# Editing a minibinder against a DUF488 domain-containing protein

The target was a DUF488 domain-containing protein, and the binder was a helical minibinder of 63 residues. All structures and outcomes here were computed rather than measured, and real binding may differ.

Target sequence: MEVYTYQIAQWRLVKKLVPDALVIDTTVKSGIKQLAPTWDMVIAIKEGRITEEKYTRLYHRILDYSRRVYPEFWAALLRQPKVAIGCYCSRGKFCHRLLLAEYLGRLTSVKHIAEISK

Starting design: YSLREAYQFAVRVAFSALRAGEASSRIVRDFLDRVLRVYRSGSPDAADRLDDMGQEFGDRYLN

Structure prediction before any mutation:
């Protein structure tokens, strides 16, 4: 599986540069629920109430639960040759799109190709 | 990317945040006023600025 990451504002660039990738929105309020963190943890990290390490552990537990509840979704996801994982966080910052790319690497052969950016 | 497409993106993000209940109508109106000023500015970087504004607003209210 070849994995790309992108900021939601760059979705047009993803379609131009990697037209055959499955484009995924992982945001809490507008994305795919099977892959999104909880809003509470997004607010907690932004307010400095939890660490990046704690956020990572919480997000991994959410994904582990999602795999148990949505096994057919995850089977289809893990068969994709190319995916682009998006959220709203700034480039270079701690973000669940990067955590999801790493998590997928525990489940299948993954190559993180690039962040799609200008 | 066209200035019009960047404007449309920022507007979609604003209304998504309002519909999600995370941004008040005042916050959305203030944001849309800033978006419109950049759109009308004639600045050569206006499209990039609008994309950045939409991205930052989405990070705060939708992420």
């Amino acid at each position: 599986m070849e994995v790309y990451t992108y900021q939601i504002a760059q979705w047009r660039l993803v379609k131009k540069l990697v037209p055959d990738a499955l484009v995924i929105d992982t945001t809490v309020k507008s994305g795919i629920k099977q892959l999104a963190p909880t809003w509470d943890m997004v607010i907690a990290i932004k307010e400095g109430r939890i660490t990046e390490e704690k956020y990572t552990r919480l997000y991994h537990r959410i994904l582990d639960y999602s795999r148990r509840v949505y096994p057919e979704f995850w089977a289809a996801l893990l068969r994709q040759p190319k995916v682009a994982i998006g959220c709203y966080c700034s480039r270079g910052k701690f973000c669940h799109r990067l955590l999801l790319a790493e998590y997928l690497g525990r489940l299948t052969s993954v190559k993180h190709i690039a962040e799609i950016s200008k | 990317y066209s200035l019009r497409e960047a404007y449309q993106f920022a507007v979609r993000v604003a209304f998504s945040a309002l519909r999600a209940g995370e941004a008040s109508s005042r916050i959305v109106r203030d944001f849309l006023d800033r978006v419109l000023r950049v759109y009308r500015s004639g600045s050569p970087d206006a499209a990039d600025r609008l994309d950045d504004m939409g991205q930052e607003f989405g990070d705060r209210y939708l992420n």

In the starting model, binder helix 3 supplied much of the interface. Its Asp48 formed a salt bridge with target Lys118, Asp51 with target Arg12 and Lys118, and Asp59 with target Lys46. Binder Gln55 hydrogen bonded to the backbone of the target loops carrying Ala9 and Tyr88. At the binder's C terminus, Leu62 and Asn63 lay against target Tyr88 and paired with the target backbone at Val28 and Lys29.

From the binder's N terminus and helix 1, Tyr1 and Glu5 rested against target Arg12, Phe9 against target Ile8 and Ala9, and Ala20 against target Lys29. In the following loop, binder Glu22 engaged target Lys29 and Trp39.

Each variant was made from, and compared with, the best design so far, called the parent. All edits were to the binder.

## 1. Tyr61Phe and Leu62Phe

If tested, Tyr61Phe with Leu62Phe would be expected to come out far behind the parent. In helix 3, Tyr61 had only grazed target Lys29 and Trp39, while Leu62 had fitted against target Lys29 and Tyr88. The variant could not be placed reliably on the target, so its contacts were unknown. This pair alone could not separate the lost hydroxyl at position 61 from the added ring at 62, and neither edit was kept.

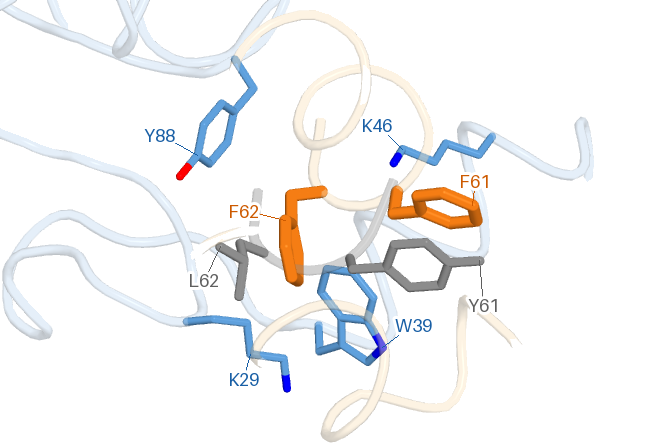
Tyr61Phe and Leu62Phe near target Lys29, Trp39 and Tyr88, with old side chains in gray, new ones in orange and target residues in blue. Only one of the repeated predictions is pictured each time, with dashes for its possible hydrogen bonds; only those that persist from model to model count as bonds in the text.

## 2. Asn63Met

The bottom line on Asn63Met was much poorer predicted binding, and it was dropped. The terminal Asn63 had lain against target Tyr88 and hydrogen bonded to the backbone of that residue and of target Val28. With methionine, no dependable binding arrangement emerged. Its longer, nonpolar side chain may have been hard to accommodate between these target loops.

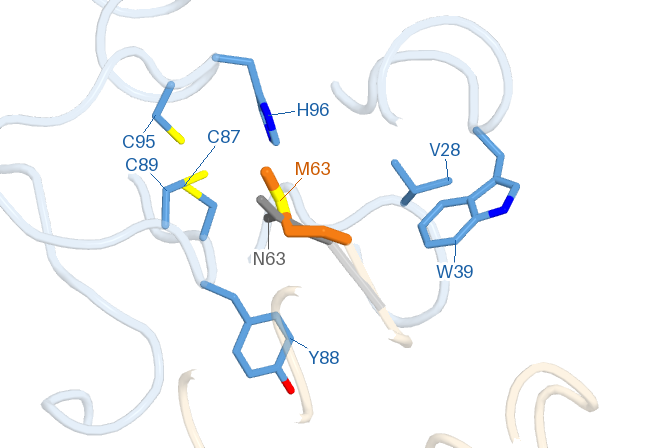
Asn63Met with target Val28, Trp39, Tyr88 and His96.

## 3. Glu5Trp

In the modelled complex, Glu5Trp was an affinity-reducing edit and was not kept. Glu5, in helix 1, had rested against target Arg12, whereas the tryptophan variant's position was uncertain. Tryptophan can stack on arginine, but a large, rigid ring may have suited this site less well than a flexible polar chain.

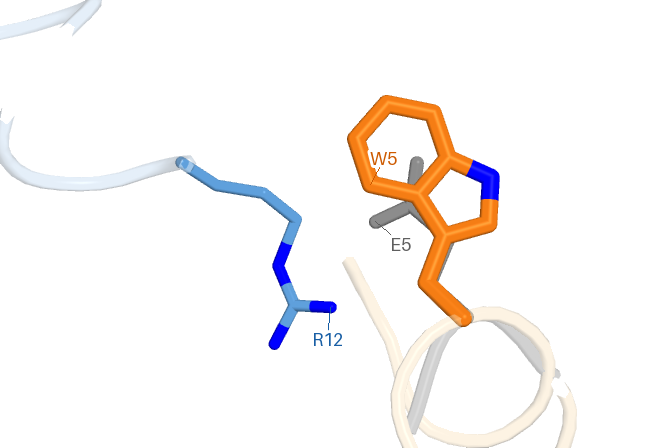
Glu5Trp beside target Arg12, with the variant laid onto the parent's pose.

## 4. Asp59Glu

The predicted binding outlook for Asp59Glu was neutral, so the parent stood. Asp59, in helix 3, had formed a salt bridge with target Lys46 and touched target Tyr88. Glutamate, longer by a methylene, lost the bridge but kept the Tyr88 contact and a backbone hydrogen bond to Lys46, and it also reached target Cys89. The loss and gain may have roughly cancelled.

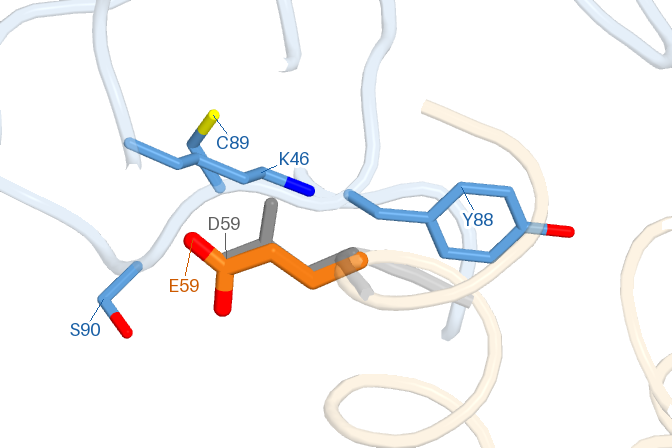
Asp59Glu with target Lys46, Tyr88 and Cys89.

## 5. Gln55Asn

Gln55Asn was predicted to come out ahead in a test, and it became the new parent. Midway along helix 3, Gln55 had hydrogen bonded to the backbone of target Ile8, Ala9, Cys87 and Tyr88. Asparagine kept only the Ala9 bond, added one to target Gln10 and stayed against target Gln7 and Ala9, no longer reaching Tyr88.

Elsewhere, binder Phe9 gained contact with target Trp11, and binder Asp59 with target Cys89. Binder Asp51 met target Ala9 but lost its salt bridge to target Arg12. The shorter amide may have let the helix settle more favorably, outweighing the lost bonds.

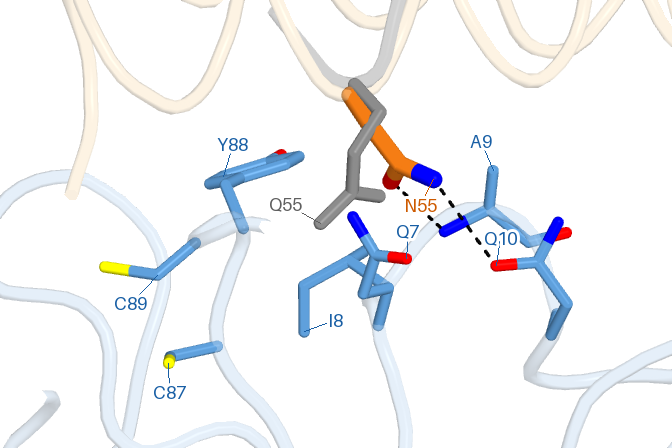
Gln55Asn with target Gln7, Ala9, Gln10 and Tyr88.

## 6. Asp51Tyr

For Asp51Tyr, the computed result was much poorer binding. In helix 3, Asp51 had sat against target Ala9 and paired with target Lys118. The tyrosine variant had no trustworthy placement and was discarded. Crowding by the ring was a plausible cause, although the charge was removed too.

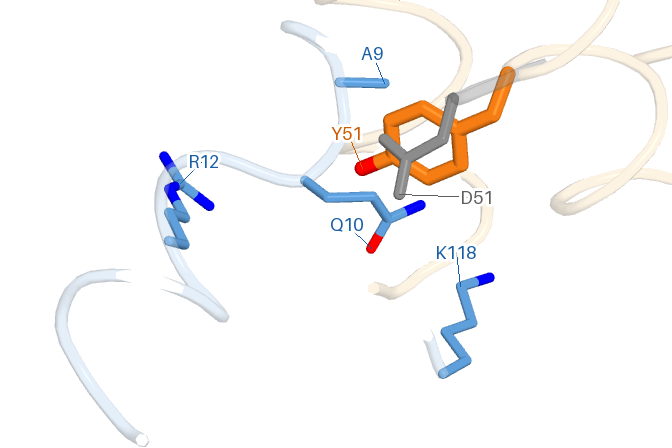
Asp51Tyr with target Ala9, Gln10, Arg12 and Lys118.

## 7. Gly58Leu and Leu62Phe

Together, Gly58Leu and Leu62Phe sharply reduced the binder's predicted affinity, and both were dropped. These helix 3 positions had faced target Tyr88, with Gly58 just brushing it and Leu62 resting on it. The variant's binding geometry was unresolved. Added bulk may have obstructed the helix's approach, but the effect of Gly58Leu was not isolated.

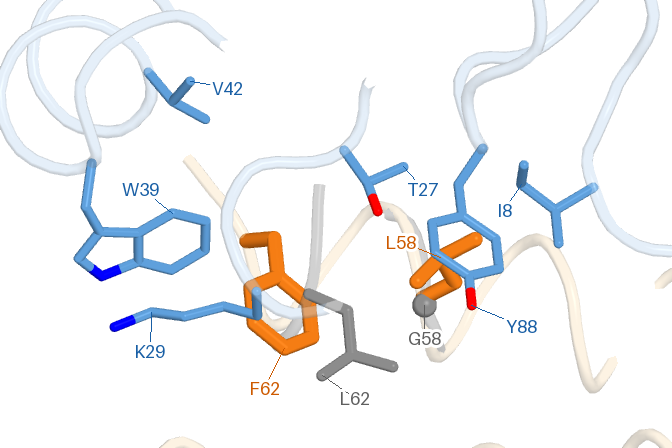
Gly58Leu and Leu62Phe near target Lys29, Trp39 and Tyr88, with the variant laid onto the parent's pose.

## 8. Phe9Met

The modelled binding outlook for Phe9Met was negative, and phenylalanine stayed. From helix 1, methionine touched the same target residues as the ring had: Ile8, Ala9 and Trp11. Binder Val13 gained contact with target Tyr88, but binder Glu22 lost its hydrogen bond to target Trp39, and binder Tyr1 and Asp51 parted from target Leu13 and Ala9, respectively. A flexible chain may have seated the helix less well than a flat ring.

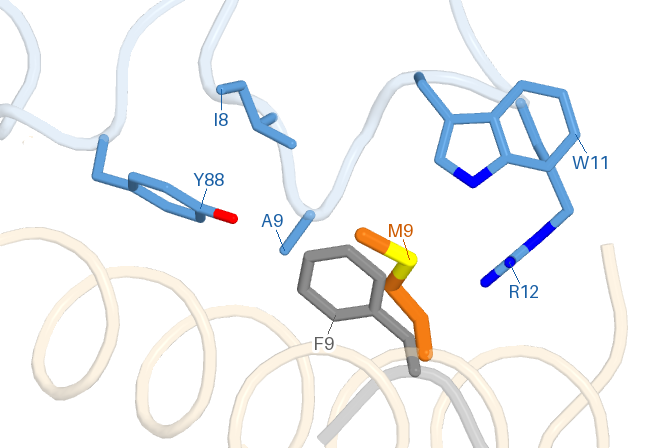
Phe9Met with target Ile8, Ala9 and Trp11.

## 9. Leu62Phe

Tested alone, Leu62Phe would be expected to fall far behind the parent, so leucine was retained. Leu62 had nestled against target Lys29 and Tyr88, with a backbone hydrogen bond to Lys29. Phenylalanine again left the complex without a reliable arrangement, perhaps because the ring could not fit while the backbones stayed paired. This edit could have accounted for variants 1 and 7, leaving the effects of Tyr61Phe and Gly58Leu unknown.

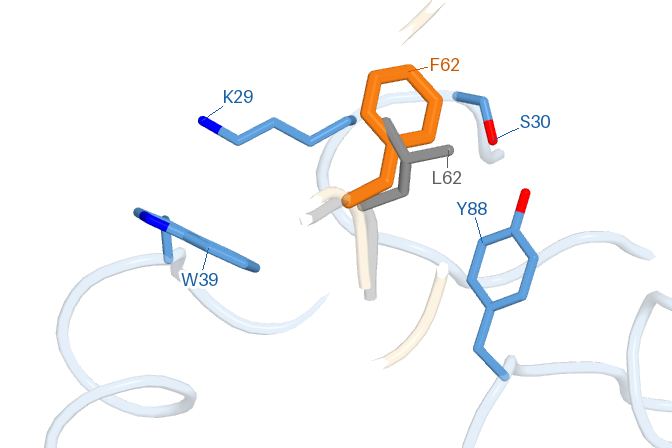
Leu62Phe with target Lys29, Ser30, Trp39 and Tyr88.

## 10. Phe9Tyr and Asp48Asn

The bottom line on Phe9Tyr with Asp48Asn was poorer predicted binding, and neither was carried forward. Tyrosine preserved the contacts with target Ile8, Ala9 and Trp11. In helix 3, Asn48 still touched target Lys118, but a backbone hydrogen bond replaced the salt bridge. The cost could have come from a hydroxyl beside a nonpolar patch, from the lost charge, or from both.

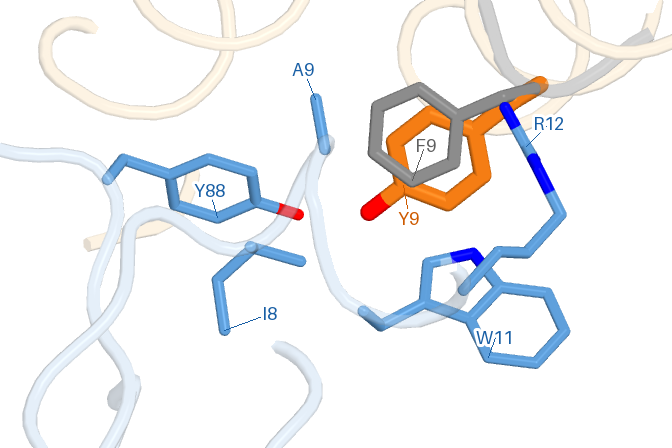
Phe9Tyr with target Ile8, Ala9 and Trp11.

## 11. Glu5Tyr and Asp51Trp

In the computed complex, Glu5Tyr with Asp51Trp was strongly affinity-reducing, and the parent stood. Glu5 had contacted target Arg12, and Asp51 target Ala9 and Lys118, but the new contacts could not be assigned with confidence. Replacing acids with large rings near basic target residues echoed variants 3 and 6, so either edit may have contributed.

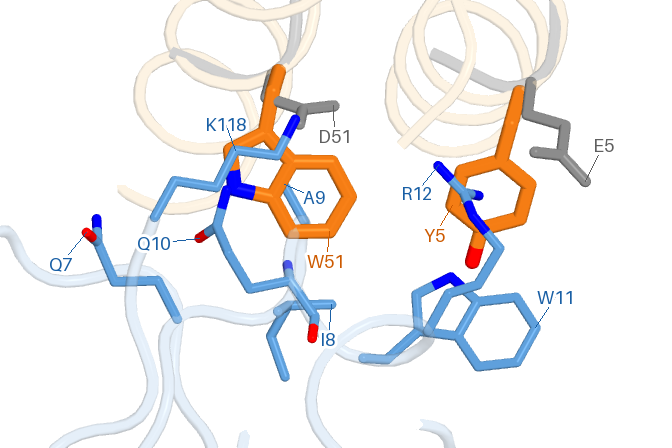
Glu5Tyr and Asp51Trp near target Ala9, Arg12 and Lys118, with the variant laid onto the parent's pose.

## 12. Asp48Gln

Asp48Gln had a neutral predicted binding outlook and was not adopted. The salt bridge to target Lys118 gave way to glancing contact with target Gln10 and Lys118, and binder Tyr1 lost touch with target Leu13. The bridge thus seemed dispensable, which pointed toward Phe9Tyr as the liability in variant 10 without proving it.

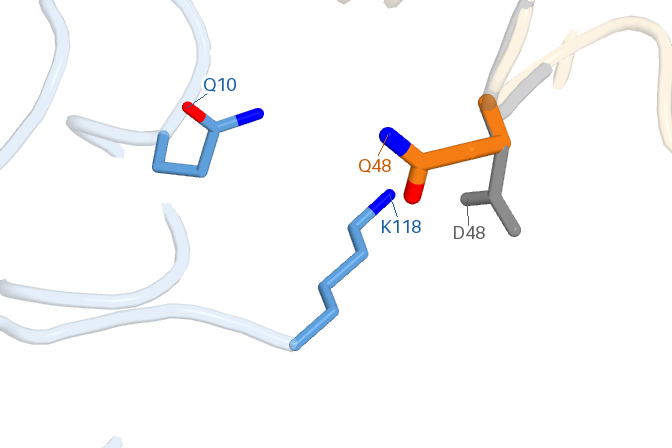
Asp48Gln with target Gln10 and Lys118.

## 13. Ala20Ser

If tested, Ala20Ser would be expected to finish ahead of the parent, and it was carried forward alongside Gln55Asn. At the end of helix 1, both alanine and serine lay against target Lys29. A small polar group may suit the surroundings of a lysine, but no new hydrogen bond appeared, and the contacts did not explain the gain.

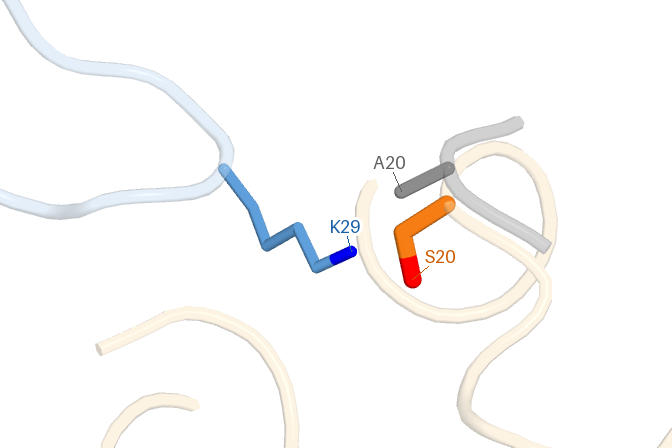
Ala20Ser beside target Lys29.

## 14. Asn63Gly

On balance, Asn63Gly left predicted binding about unchanged, and the parent stood. Glycine gave up the hydrogen bonds to target Val28 and Tyr88 and only skimmed the surrounding surface. Binder Tyr1 also lost a contact with target Lys118, and binder Asp59 its backbone hydrogen bond to target Lys46. Since removing the side chain was tolerated, the trouble with methionine in variant 2 more likely lay in its size or shape than in the missing amide.

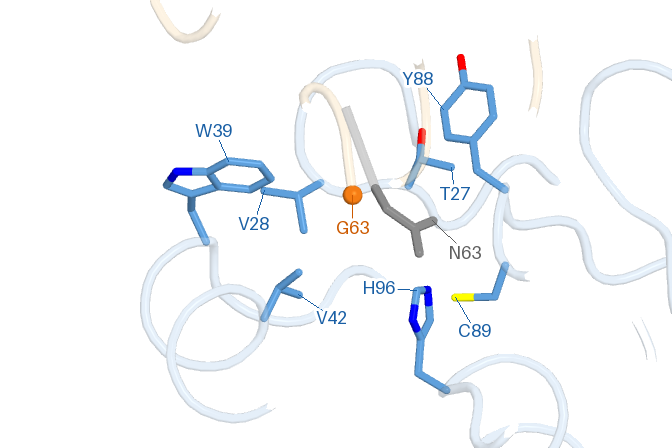
Asn63Gly with target Val28, Trp39, Tyr88 and His96.

## 15. Tyr1Ala and Glu5Gln

In the modelled complex, Tyr1Ala with Glu5Gln was strongly affinity-enhancing, and this variant became the parent. The N-terminal Tyr1 had leaned on target Arg12 and Lys118, whereas alanine scarcely reached Lys118. Gln5 lay against target Arg12 as glutamate had, and binder Phe9 lost contact with target Trp11.

These contacts offered no clear reason for so large a gain. Removing an awkward terminal ring or neutralizing position 5 could have helped, but neither edit was tried alone.

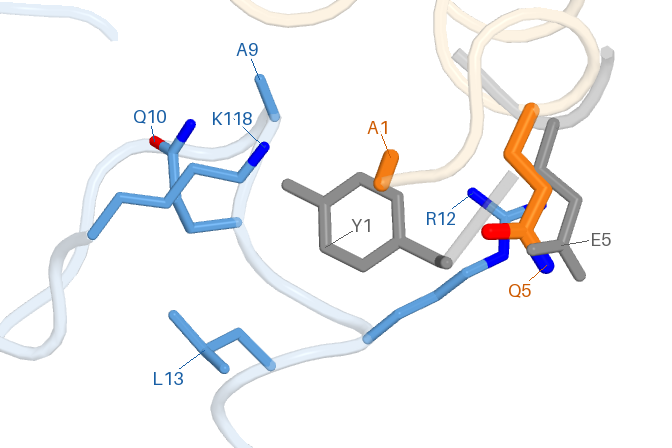
Tyr1Ala and Glu5Gln with target Arg12, Leu13 and Lys118.

## 16. Phe9Met

On the new parent, the predicted binding outlook for Phe9Met was strongly negative, and it was dropped. Methionine kept the ring's contacts with target Ile8 and Ala9 and added target Trp11. As in variant 8, reaching the same residues was not enough, suggesting that phenylalanine's shape and rigidity mattered.

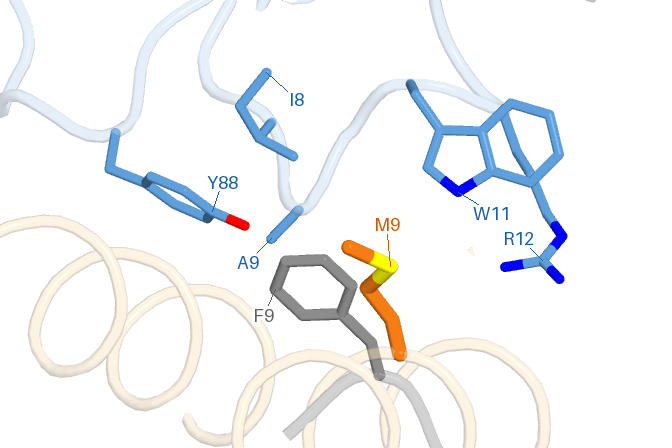
Phe9Met with target Ile8, Ala9, Trp11 and Tyr88.

## 17. Glu22Trp

Glu22Trp was predicted to come out far behind the parent if tested, and it was not kept. From its loop, Glu22 had formed a salt bridge with target Lys29 and a hydrogen bond to target Trp39. Tryptophan lost both and lay against target Trp39 and Ile43, while binder Leu62 lost its backbone hydrogen bond to target Val28. The new nonpolar contact apparently could not replace these polar interactions.

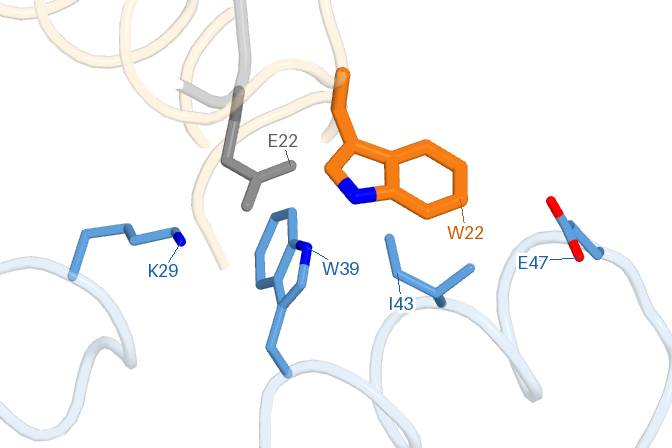
Glu22Trp with target Lys29, Trp39 and Ile43.

## The final design

The best design was variant 15, which carried Tyr1Ala, Glu5Gln, Ala20Ser and Gln55Asn. Its predicted binding was far better than that of the starting design, and its interface was modelled with confidence.

Final sequence: ASLRQAYQFAVRVAFSALRSGEASSRIVRDFLDRVLRVYRSGSPDAADRLDDMGNEFGDRYLN

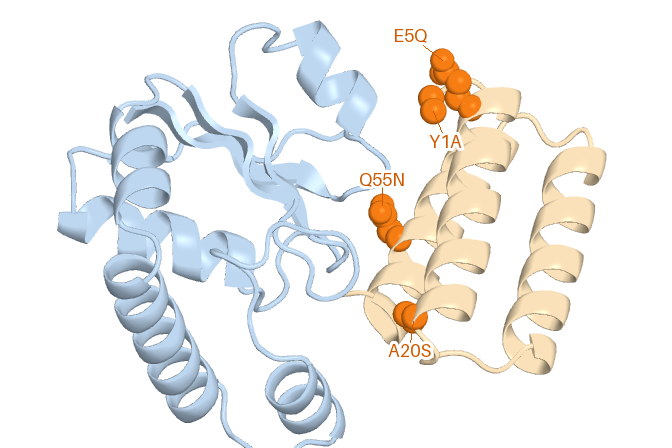
The whole final complex, with the target in pale blue, the binder in pale orange and side chains that differ from the start as orange spheres.

## What this target wants from a binder

The predictions favored an interface carried by binder helix 3, supported by helix 1 and the loop after it. The preferred nonpolar side chains were phenylalanine at binder position 9, against target Ile8 and Ala9, and leucine at 62, against target Lys29 and Tyr88. The preferred polar ones were asparagine at 55, bonding to target Ala9 and Gln10, serine at 20, beside target Lys29, and glutamate at 22, linking target Lys29 and Trp39. Alanine at 1 and glutamine at 5 were favored as a pair.

Not every salt bridge appeared necessary. Binder position 48 tolerated glutamine and 59 tolerated glutamate, each losing its bridge. Binder Asp51 ended up against target Ala9 with no bridge at all, so its small size may matter more than its charge. Position 63 accepted asparagine or glycine.

The predictions argued against aromatic replacements at binder positions 5, 22, 51 and 62, and against methionine at 9 or 63. Overall, they favored keeping the ring at position 9 and using compact or polar side chains across the rest of the interface.